The binder covers a patch of β-sheet on a DUF1310 family protein from Streptococcus suis, along with neighbouring loops and parts of two helices. It is a 77-residue minibinder that meets this surface mainly with its own strands and one helix. All structures and binding changes described here are computational predictions, not experimental observations.

Target sequence: MKTWQKWLAGTLASITILIGLGVMYHMNKEQELREEMIKIVESDEAKKLFEEELKYLDPKALTEDGLIKTYEVDYDSLEKNPMNGFSVHLIINADKDTYLRVHLGRYSTDGGFEISGVDESDRFSELIN

Starting binder: GILAFIPEPLPAGSPPRLRMRITFVVVDDRVYVVTDIDLPDRLVRYTFIFDAGDPDAFAAQKAAYRFYREIRARLRQ

Modelled complex:
Amino acid sequence: MKTWQKWLAGTLASITILIGLGVMYHMNKEQELREEMIKIVESDEAKKLFEEELKYLDPKALTEDGLIKTYEVDYDSLEKNPMNGFSVHLIINADKDTYLRVHLGRYSTDGGFEISGVDESDRFSELIN
Amino acid sequence: GILAFIPEPLPAGSPPRLRMRITFVVVDDRVYVVTDIDLPDRLVRYTFIFDAGDPDAFAAQKAAYRFYREIRARLRQ
Repeated sequence: MKTWQKWLAGTLASITILIGLGVMYHMNKEQELREEMIKIVESDEAKKLFEEELKYLDPKALTEDGLIKTYEVDYDSLEKNPMNGFSVHLIINADKDTYLRVHLGRYSTDGGFEISGVDESDRFSELIN
Repeated sequence: GILAFIPEPLPAGSPPRLRMRITFVVVDDRVYVVTDIDLPDRLVRYTFIFDAGDPDAFAAQKAAYRFYREIRARLRQ
């Protein structure tokens, strides 16, 4: 095997290893962030925030008389944003096309989470307008 | 951060309703937080520009959200 072939093979192997290590680091970080977001979303604090928001949008929410009768958290929708917050979809009335994306954040790590905004799916907007 | 407020006409075919949408766009180390609020007759767009991780971004986003909530409360009267 020529010397240049040995050097080329070593370089390619090294690049492949570095790419693989980078991918593994990114995947582990993504999983840690996801687990943190799940813990926050399942907290009593988050449940109160979600219910208060839904009842603000629909005063009879979460009753049989409300436009919003049920909600459930879409855990596959969890997404970090670049401003140290994250978002999650609330699926409304067991209809995956009727959802409210809720943005959560806080001023500091020792403060409580707050809703900083909402994104309405088309079907959600049609429901409450 | 930089606050920009640009009222624009609704896109063609848009239903006349109150709706909020938030988009994060990252270019280099800058974050553009584009908040669109559809009103029955127009689109209101806030564009906030922050360095990544700027703590003022959360406060700015909440201000746009409070505006949306105030409008919704008034429209339900």

Every substitution is in the binder. Each variant is built on and compared with the incumbent, the best design up to that point.

## Variant 1: position 29

Does glycine in place of Asp29 strengthen the binder's predicted hold on the target? Yes, it does. Neither residue makes steady contact with the target, so contacts do not explain the gain. Glycine may let this binder loop turn more comfortably. The variant becomes the incumbent.

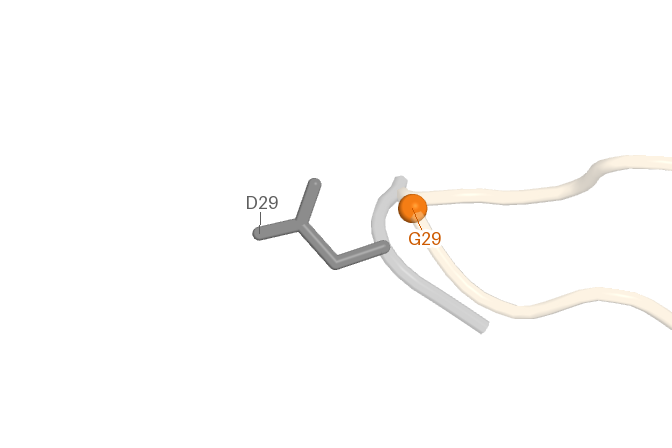
Glycine in place of Asp29, with no target residue near enough to draw; close-ups show old side chains in gray, new ones in orange and target residues in blue. These views use one predicted model apiece and draw its polar contacts as dashes; the text counts only contacts that most of the models share.

## Variant 2: position 24

With tryptophan in place of Phe24, is predicted binding increased, decreased or unchanged? Greatly increased. On the binder's second strand, phenylalanine lies against the target's Asn81, Pro82 and Met83. Tryptophan keeps these and also reaches the target's His103. Its broader ring plausibly covers this patch more fully, although the binder's Met20 loses a backbone hydrogen bond. Trp24 is carried forward.

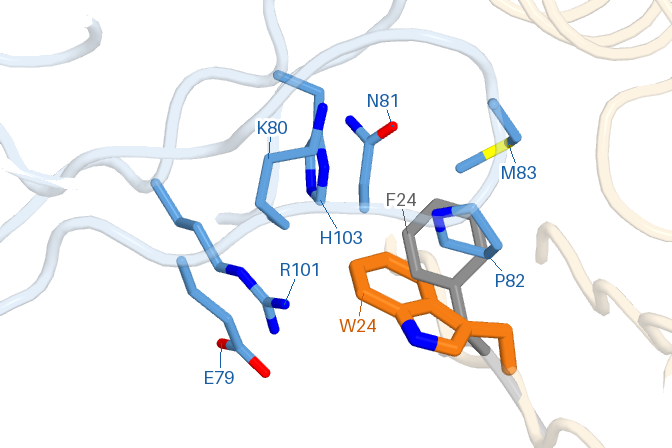
Tryptophan in place of Phe24, beside target residues including Asn81, Pro82, Met83 and His103.

## Variant 3: position 22

Is it true that leucine in place of Ile22 leaves predicted binding about equal? No, the variant is expected to bind far worse. Isoleucine rests on the target's His103 and Gly117, and its backbone hydrogen-bonds to the target's Asp119. Leucine keeps only the His103 contact. Branching next to the backbone suits a strand, and probably helps isoleucine fit here. Ile22 stays.

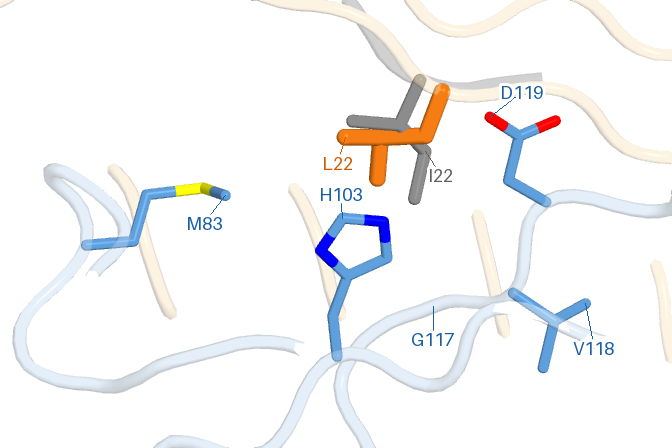
Leucine in place of Ile22, near the target's His103, Gly117 and Asp119.

## Variant 4: positions 18, 19, 24 and 61

Do glutamine in place of Leu18, asparagine in place of Arg19, tyrosine in place of Trp24 and leucine in place of Gln61 give better predicted affinity? No, much poorer. Asn19 hydrogen-bonds to the target's Ser125 but loses arginine's salt bridge to Asp122 and its bond to the Glu120 backbone. Tyr24 gains a hydrogen bond to the target's Asn81 but misses His103. Leu61 only grazes the target's Met83 and Ser116, and position 18 remains peripheral. Blame cannot be divided among them, and none is kept.

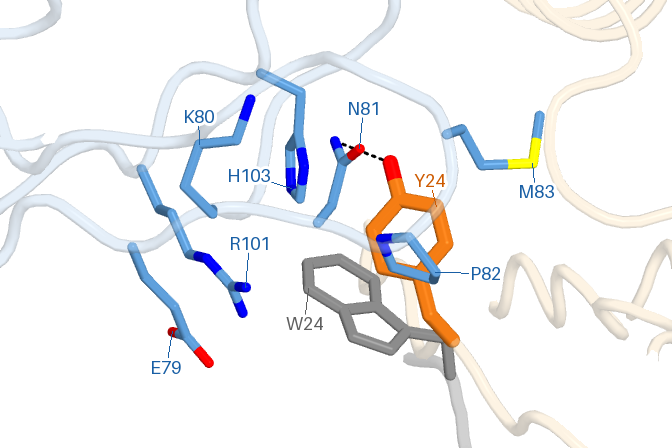
Tyrosine in place of Trp24, near the target's Asn81, Pro82, Met83 and His103.

## Variant 5: position 70

Is predicted binding impaired by alanine in place of Glu70? No, it is preserved. Both residues on the binder's helix hardly brush the target's Tyr56, so the negative charge seems to contribute little. With nothing gained, the incumbent stands.

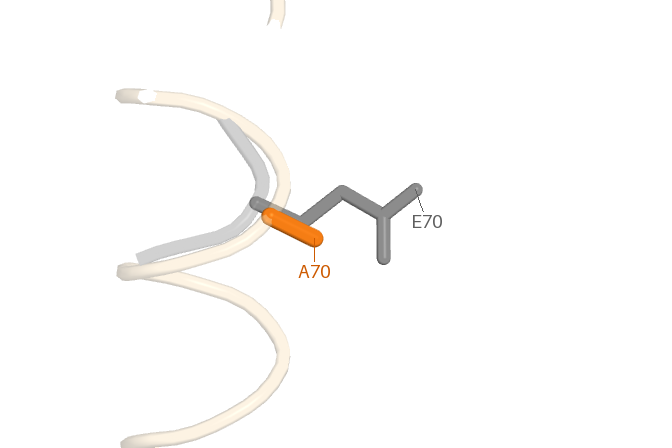
Alanine in place of Glu70, with no target residue close enough to draw.

## Variant 6: position 72

Does tryptophan in place of Arg72 tighten the modelled grip? No, predicted binding weakens. From the binder's helix, arginine lies against the target's Tyr56 and Leu57 and forms a salt bridge with Glu120. Tryptophan keeps the packing, adds the target's Ile128 and hydrogen-bonds to the Tyr56 backbone, but cannot pair charges. The lost salt bridge probably outweighs those additions. Arg72 stays.

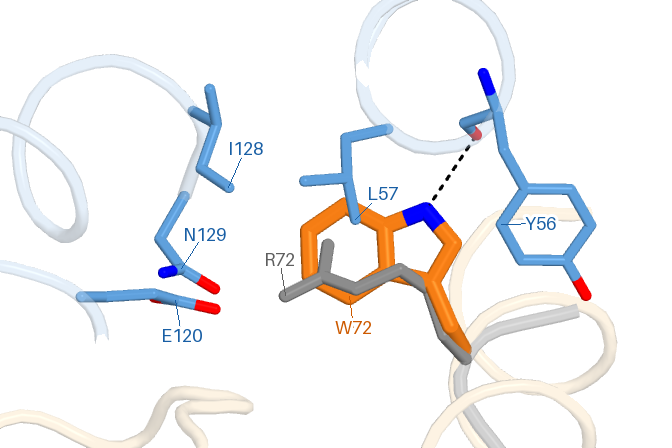
Tryptophan in place of Arg72, among the target's Tyr56, Leu57, Glu120 and Ile128.

## Variant 7: positions 17, 26, 58 and 70

Does predicted binding rise, fall or hold with leucine in place of Arg17, aspartate in place of Val26, valine in place of Phe58 and alanine in place of Glu70? It falls. Asp26 gives up valine's contact with the target's Pro82. Val58 keeps the target's Tyr107 and gains Met83, but leaves Gly105, Arg106 and Ser116. Leu17 trades a hydrogen bond to the target's Ser125 for packing. Ala70 alone makes little difference, so lost nonpolar cover at 26 and 58 is a plausible but unisolated cause. The incumbent remains.

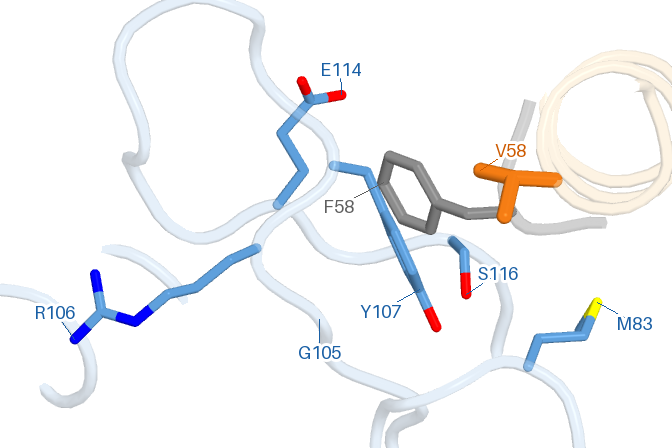
Valine in place of Phe58, near the target's Met83, Gly105, Arg106, Tyr107 and Ser116.

## Variant 8: position 44

With threonine in place of Val44, are variant and incumbent predicted to bind about equally? Yes, about equally. The two side chains have similar shapes, and neither touches the target steadily from the binder's fourth strand. Small contact shifts elsewhere bring no advantage, so Val44 stays.

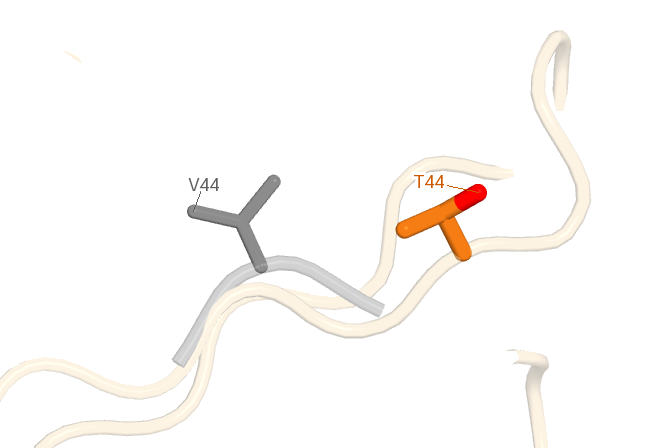
Threonine in place of Val44, with the old binder laid onto the new pose and no target residue in drawing range.

## Variant 9: position 61

Does phenylalanine in place of Gln61 give better predicted affinity than the incumbent has? No, far poorer. Glutamine reaches from the binder's helix to the target's Met83 and Ser116. Phenylalanine keeps both and adds His103, while the binder's Met20 and Arg72 lose packing. With the leucine in variant 4, this hints that the site prefers a slender, polar side chain to a hydrophobic one. Gln61 stays.

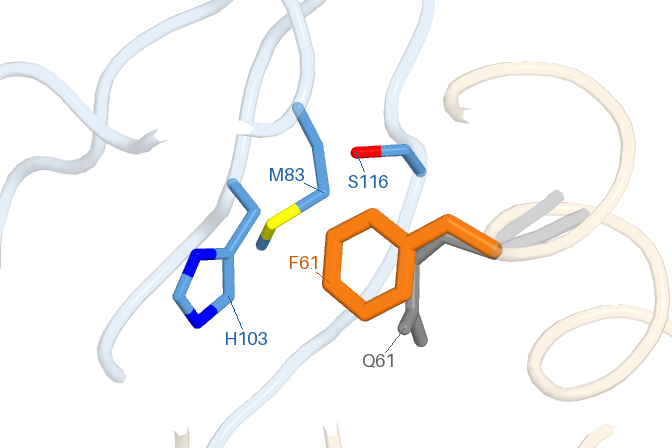
Phenylalanine in place of Gln61, beside the target's Met83, His103 and Ser116.

## Variant 10: positions 17, 18, 39 and 53

Is predicted binding impaired by valine in place of Arg17, proline in place of Leu18, aspartate in place of Leu39 and aspartate in place of Gly53? Not at all; it is enhanced. Val17 still touches the target's Asn129 but loses the hydrogen bond to Ser125. Pro18 stays marginal, and neither aspartate makes steady contact. Elsewhere, the binder's Phe50 and Ala52 settle against the target's Met83 and Pro82, while Trp24 leaves Met83 and His103, so its reach to His103 appears dispensable. Proline might stiffen its loop, but the contacts offer no clear explanation and no single substitution can take credit. All four are carried forward.

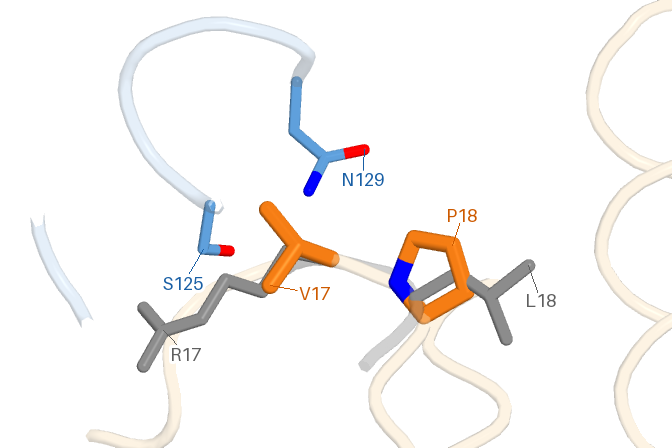
Valine in place of Arg17 and proline in place of Leu18, near the target's Ser125 and Asn129.

## Variant 11: positions 61, 62, 65 and 68

Do tyrosine in place of Gln61, threonine in place of Lys62, valine in place of Tyr65 and tryptophan in place of Tyr68 strengthen predicted binding? No, it becomes much weaker. Along the binder's helix, Thr62 loses the salt bridge to the target's Glu114, Val65 the hydrogen bond to Glu53, and Trp68 the hydrogen bond to Glu120. Tyr61 exchanges the target's Ser116 for Tyr107. The pose shifts, and although Trp68 spreads along the target's strand, this apparently cannot replace the polar links. None is kept.

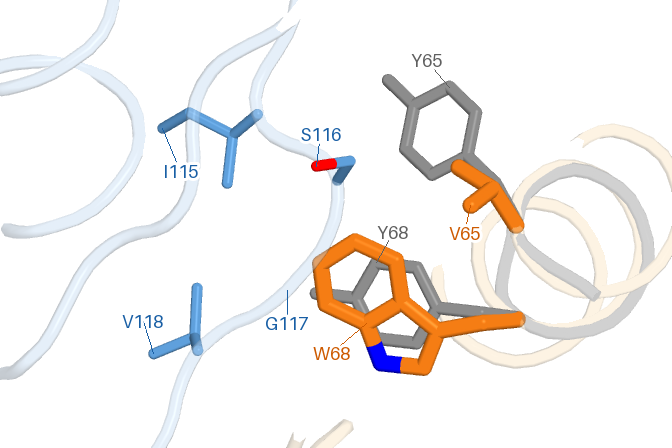
Tryptophan in place of Tyr68 and valine in place of Tyr65, by the target's Ile115 to Val118, with the old binder laid onto the new pose.

## Variant 12: position 17

With leucine in place of Val17, is predicted binding higher, lower or unchanged? Essentially unchanged. Either side chain rests on the target's Asn129, suggesting that this loop position at the rim tolerates some variation in size. Val17 stays.

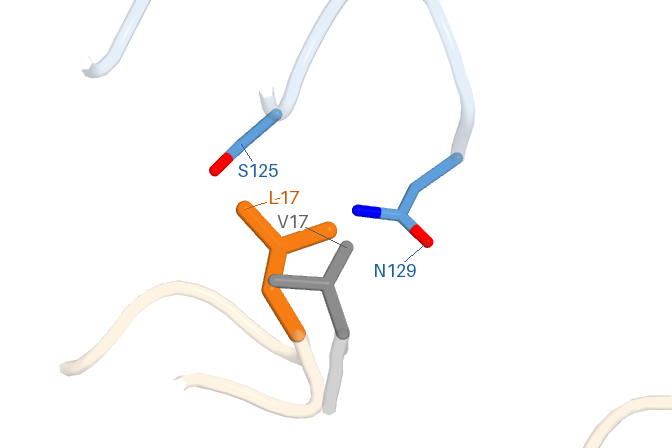
Leucine in place of Val17, near the target's Ser125 and Asn129.

## Variant 13: positions 18, 57, 58 and 65

Is it true that alanine in place of Pro18, asparagine in place of Ala57, tyrosine in place of Phe58 and asparagine in place of Tyr65 leave predicted binding about equal? No, the variant is modelled as far worse. Tyr65 spans the target's Ile115, Ser116 and Gly117 and hydrogen-bonds to Glu53, whereas asparagine reaches only Ser116. Asn57 sets a polar group against the target's nonpolar Met83, Tyr58 swaps Arg106 for Glu114, and Ala18 loses a faint contact. Position 65 loses the most contact, though its effect is not isolated. The incumbent stands.

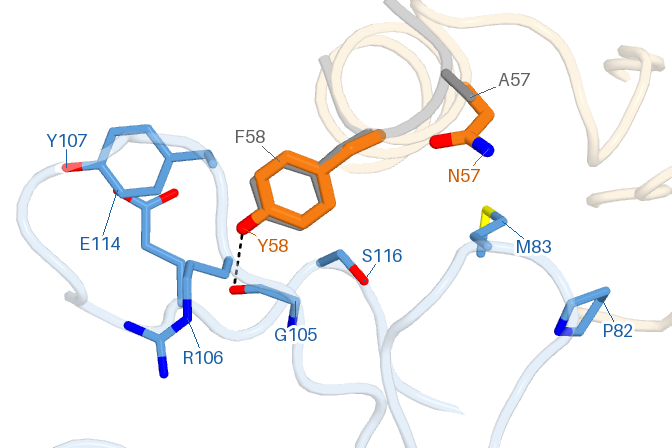
Tyrosine in place of Phe58 and asparagine in place of Ala57, near the target's Met83, Gly105, Tyr107 and Glu114.

## Variant 14: positions 19, 21, 65 and 76

Do glutamine in place of Arg19, lysine in place of Arg21, arginine in place of Tyr65 and proline in place of Arg76 improve predicted affinity? No, it is far poorer. No reliable pose emerges, so the new contacts are unknown. In the incumbent, Arg21 scarcely meets the target, but Arg19 pairs with the target's Asp122, Tyr65 covers its strand and Arg76 bonds to its Tyr56 backbone. Removing these together, with a proline that may disturb the helix end, could explain the drop. None is kept.

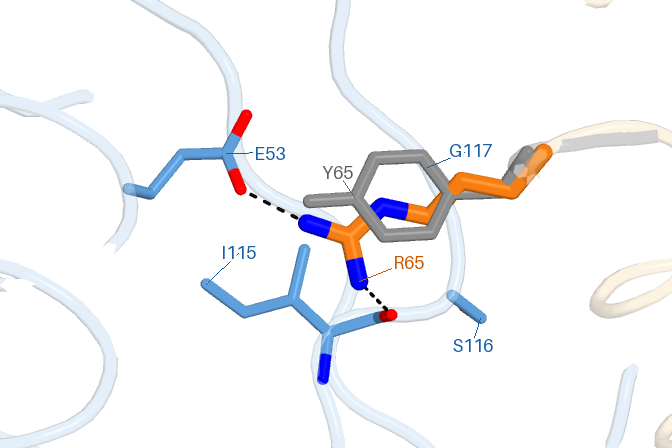
Arginine in place of Tyr65, with the target's Glu53, Ile115, Ser116 and Gly117.

## Variant 15: positions 19, 65, 69 and 72

Is predicted binding impaired by lysine in place of Arg19, tryptophan in place of Tyr65, isoleucine in place of Arg69 and leucine in place of Arg72? Yes, severely, and the binder's placement is uncertain. The incumbent's Arg69 and Arg72 form salt bridges with the target's Glu53 and Glu120, which isoleucine and leucine cannot do. Tryptophan also lacks the hydroxyl that tyrosine offers Glu53, while lysine retains a charge. Leaving those acids unpartnered is a likely cost. The incumbent remains.

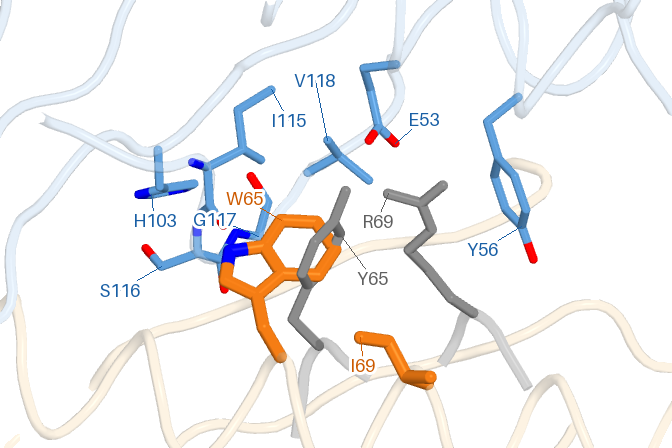
Tryptophan in place of Tyr65 and isoleucine in place of Arg69, laid onto the earlier design's pose near the target's Glu53, Tyr56 and Ile115 to Val118.

## Variant 16: positions 19, 61, 68 and 76

Do lysine in place of Arg19, aspartate in place of Gln61, isoleucine in place of Tyr68 and histidine in place of Arg76 strengthen the predicted hold? No, it weakens sharply, with no trustworthy pose to inspect. Isoleucine cannot supply Tyr68's hydrogen bond to the target's Glu120, and aspartate brings a charge to the position beside its Met83. Lysine and histidine may not reproduce the arginines' bonds to the target's backbone. These explanations remain conjecture, and none of the substitutions is kept.

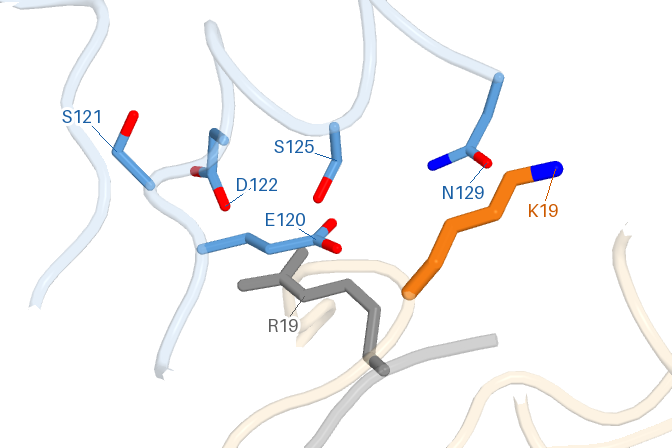
Lysine in place of Arg19, with the target's Glu120, Asp122 and Ser125.

## Variant 17: position 20

Does tryptophan in place of Met20 raise, lower or preserve predicted binding? It lowers it greatly. Methionine, on the binder's second strand, lies against the target's Gly117. Tryptophan adds Val118, but the binder's Ile22 loses the target's Gly117 and its Tyr68 loses Val118. The rigid ring appears to crowd out neighbours that flexible methionine accommodates. Met20 stays.

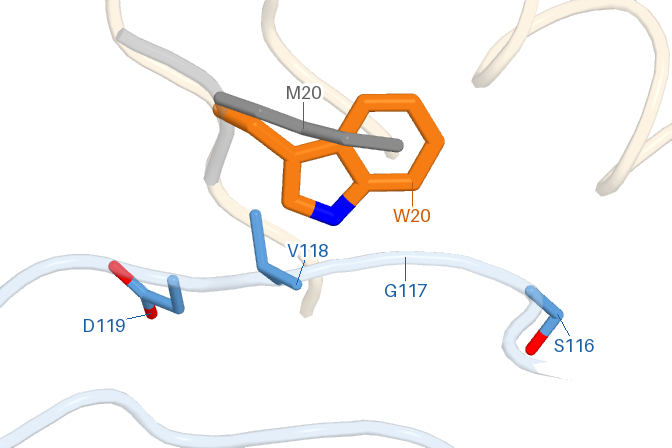
Tryptophan in place of Met20, over the target's Ser116, Gly117, Val118 and Asp119.

## Variant 18: position 57

With leucine in place of Ala57, are variant and incumbent predicted to bind about equally? No, the variant comes out far worse. Both side chains meet the target's Met83, but the binder's Val17, Arg19 and Met20 lose contacts, despite gains at Trp24 and Tyr68. Extra bulk on this part of the helix may unseat the binder, which would also fit the asparagine in variant 13. Ala57 stays.

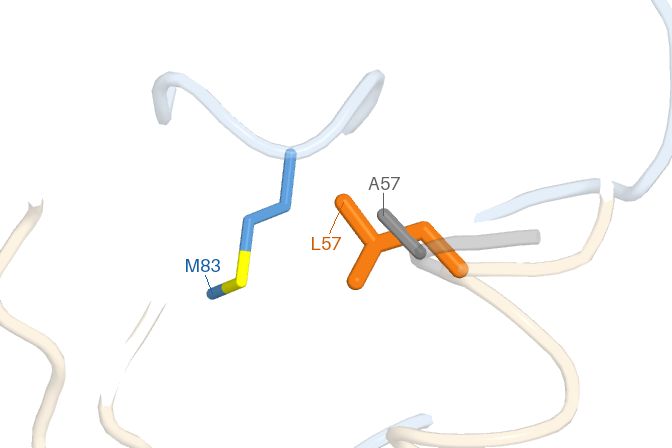
Leucine in place of Ala57, beside the target's Met83.

## What the predictions favor

The best design overall is variant 10, predicted to bind far better than the start, with a confidently modelled interface. It carries Val17, Pro18, Trp24, Gly29, Asp39 and Asp53.

Final binder: GILAFIPEPLPAGSPPVPRMRITWVVVDGRVYVVTDIDDPDRLVRYTFIFDADDPDAFAAQKAAYRFYREIRARLRQ

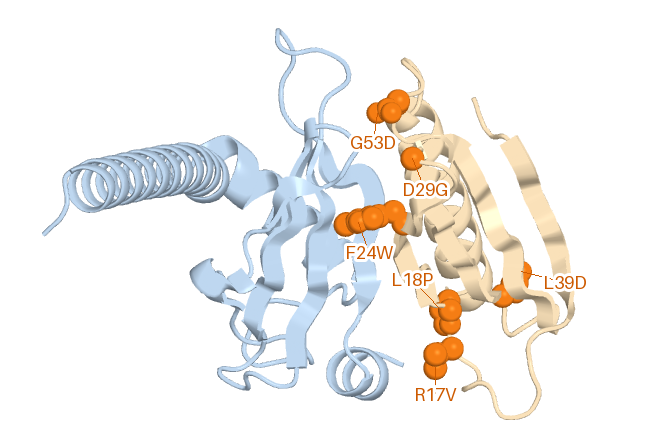
The final complex, with the target in pale blue, the binder in pale orange and side chains that differ from the start as orange spheres.

Against the target's Asn81 and Pro82, the predictions favor a broad aromatic at binder position 24, where tryptophan gives the largest modelled gain. Nearby, they favor close fit over bulk: flexible Met20 and branched Ile22 over the target's Gly117, and small Ala57 and polar Gln61 beside its Met83.

The target's acidic residues appear to want positive or hydrogen-bonding partners. The binder's Arg19 pairs with Asp122, Lys62 with Glu114, Tyr65 and Arg69 with Glu53, and Tyr68 and Arg72 with Glu120. Its Phe58 adds aromatic cover around the target's Tyr107. Of these, only Arg72 is tested alone, so the case for the others rests on their contacts and on combined substitutions.

Binder positions 17, 44 and 70 tolerate the single substitutions tried, and changes away from the interface, such as Gly29, can help. The predictions argue against enlarging positions 20, 57 or 61, reshaping Ile22, or trading salt bridges and tyrosine hydrogen bonds for more hydrophobic contact.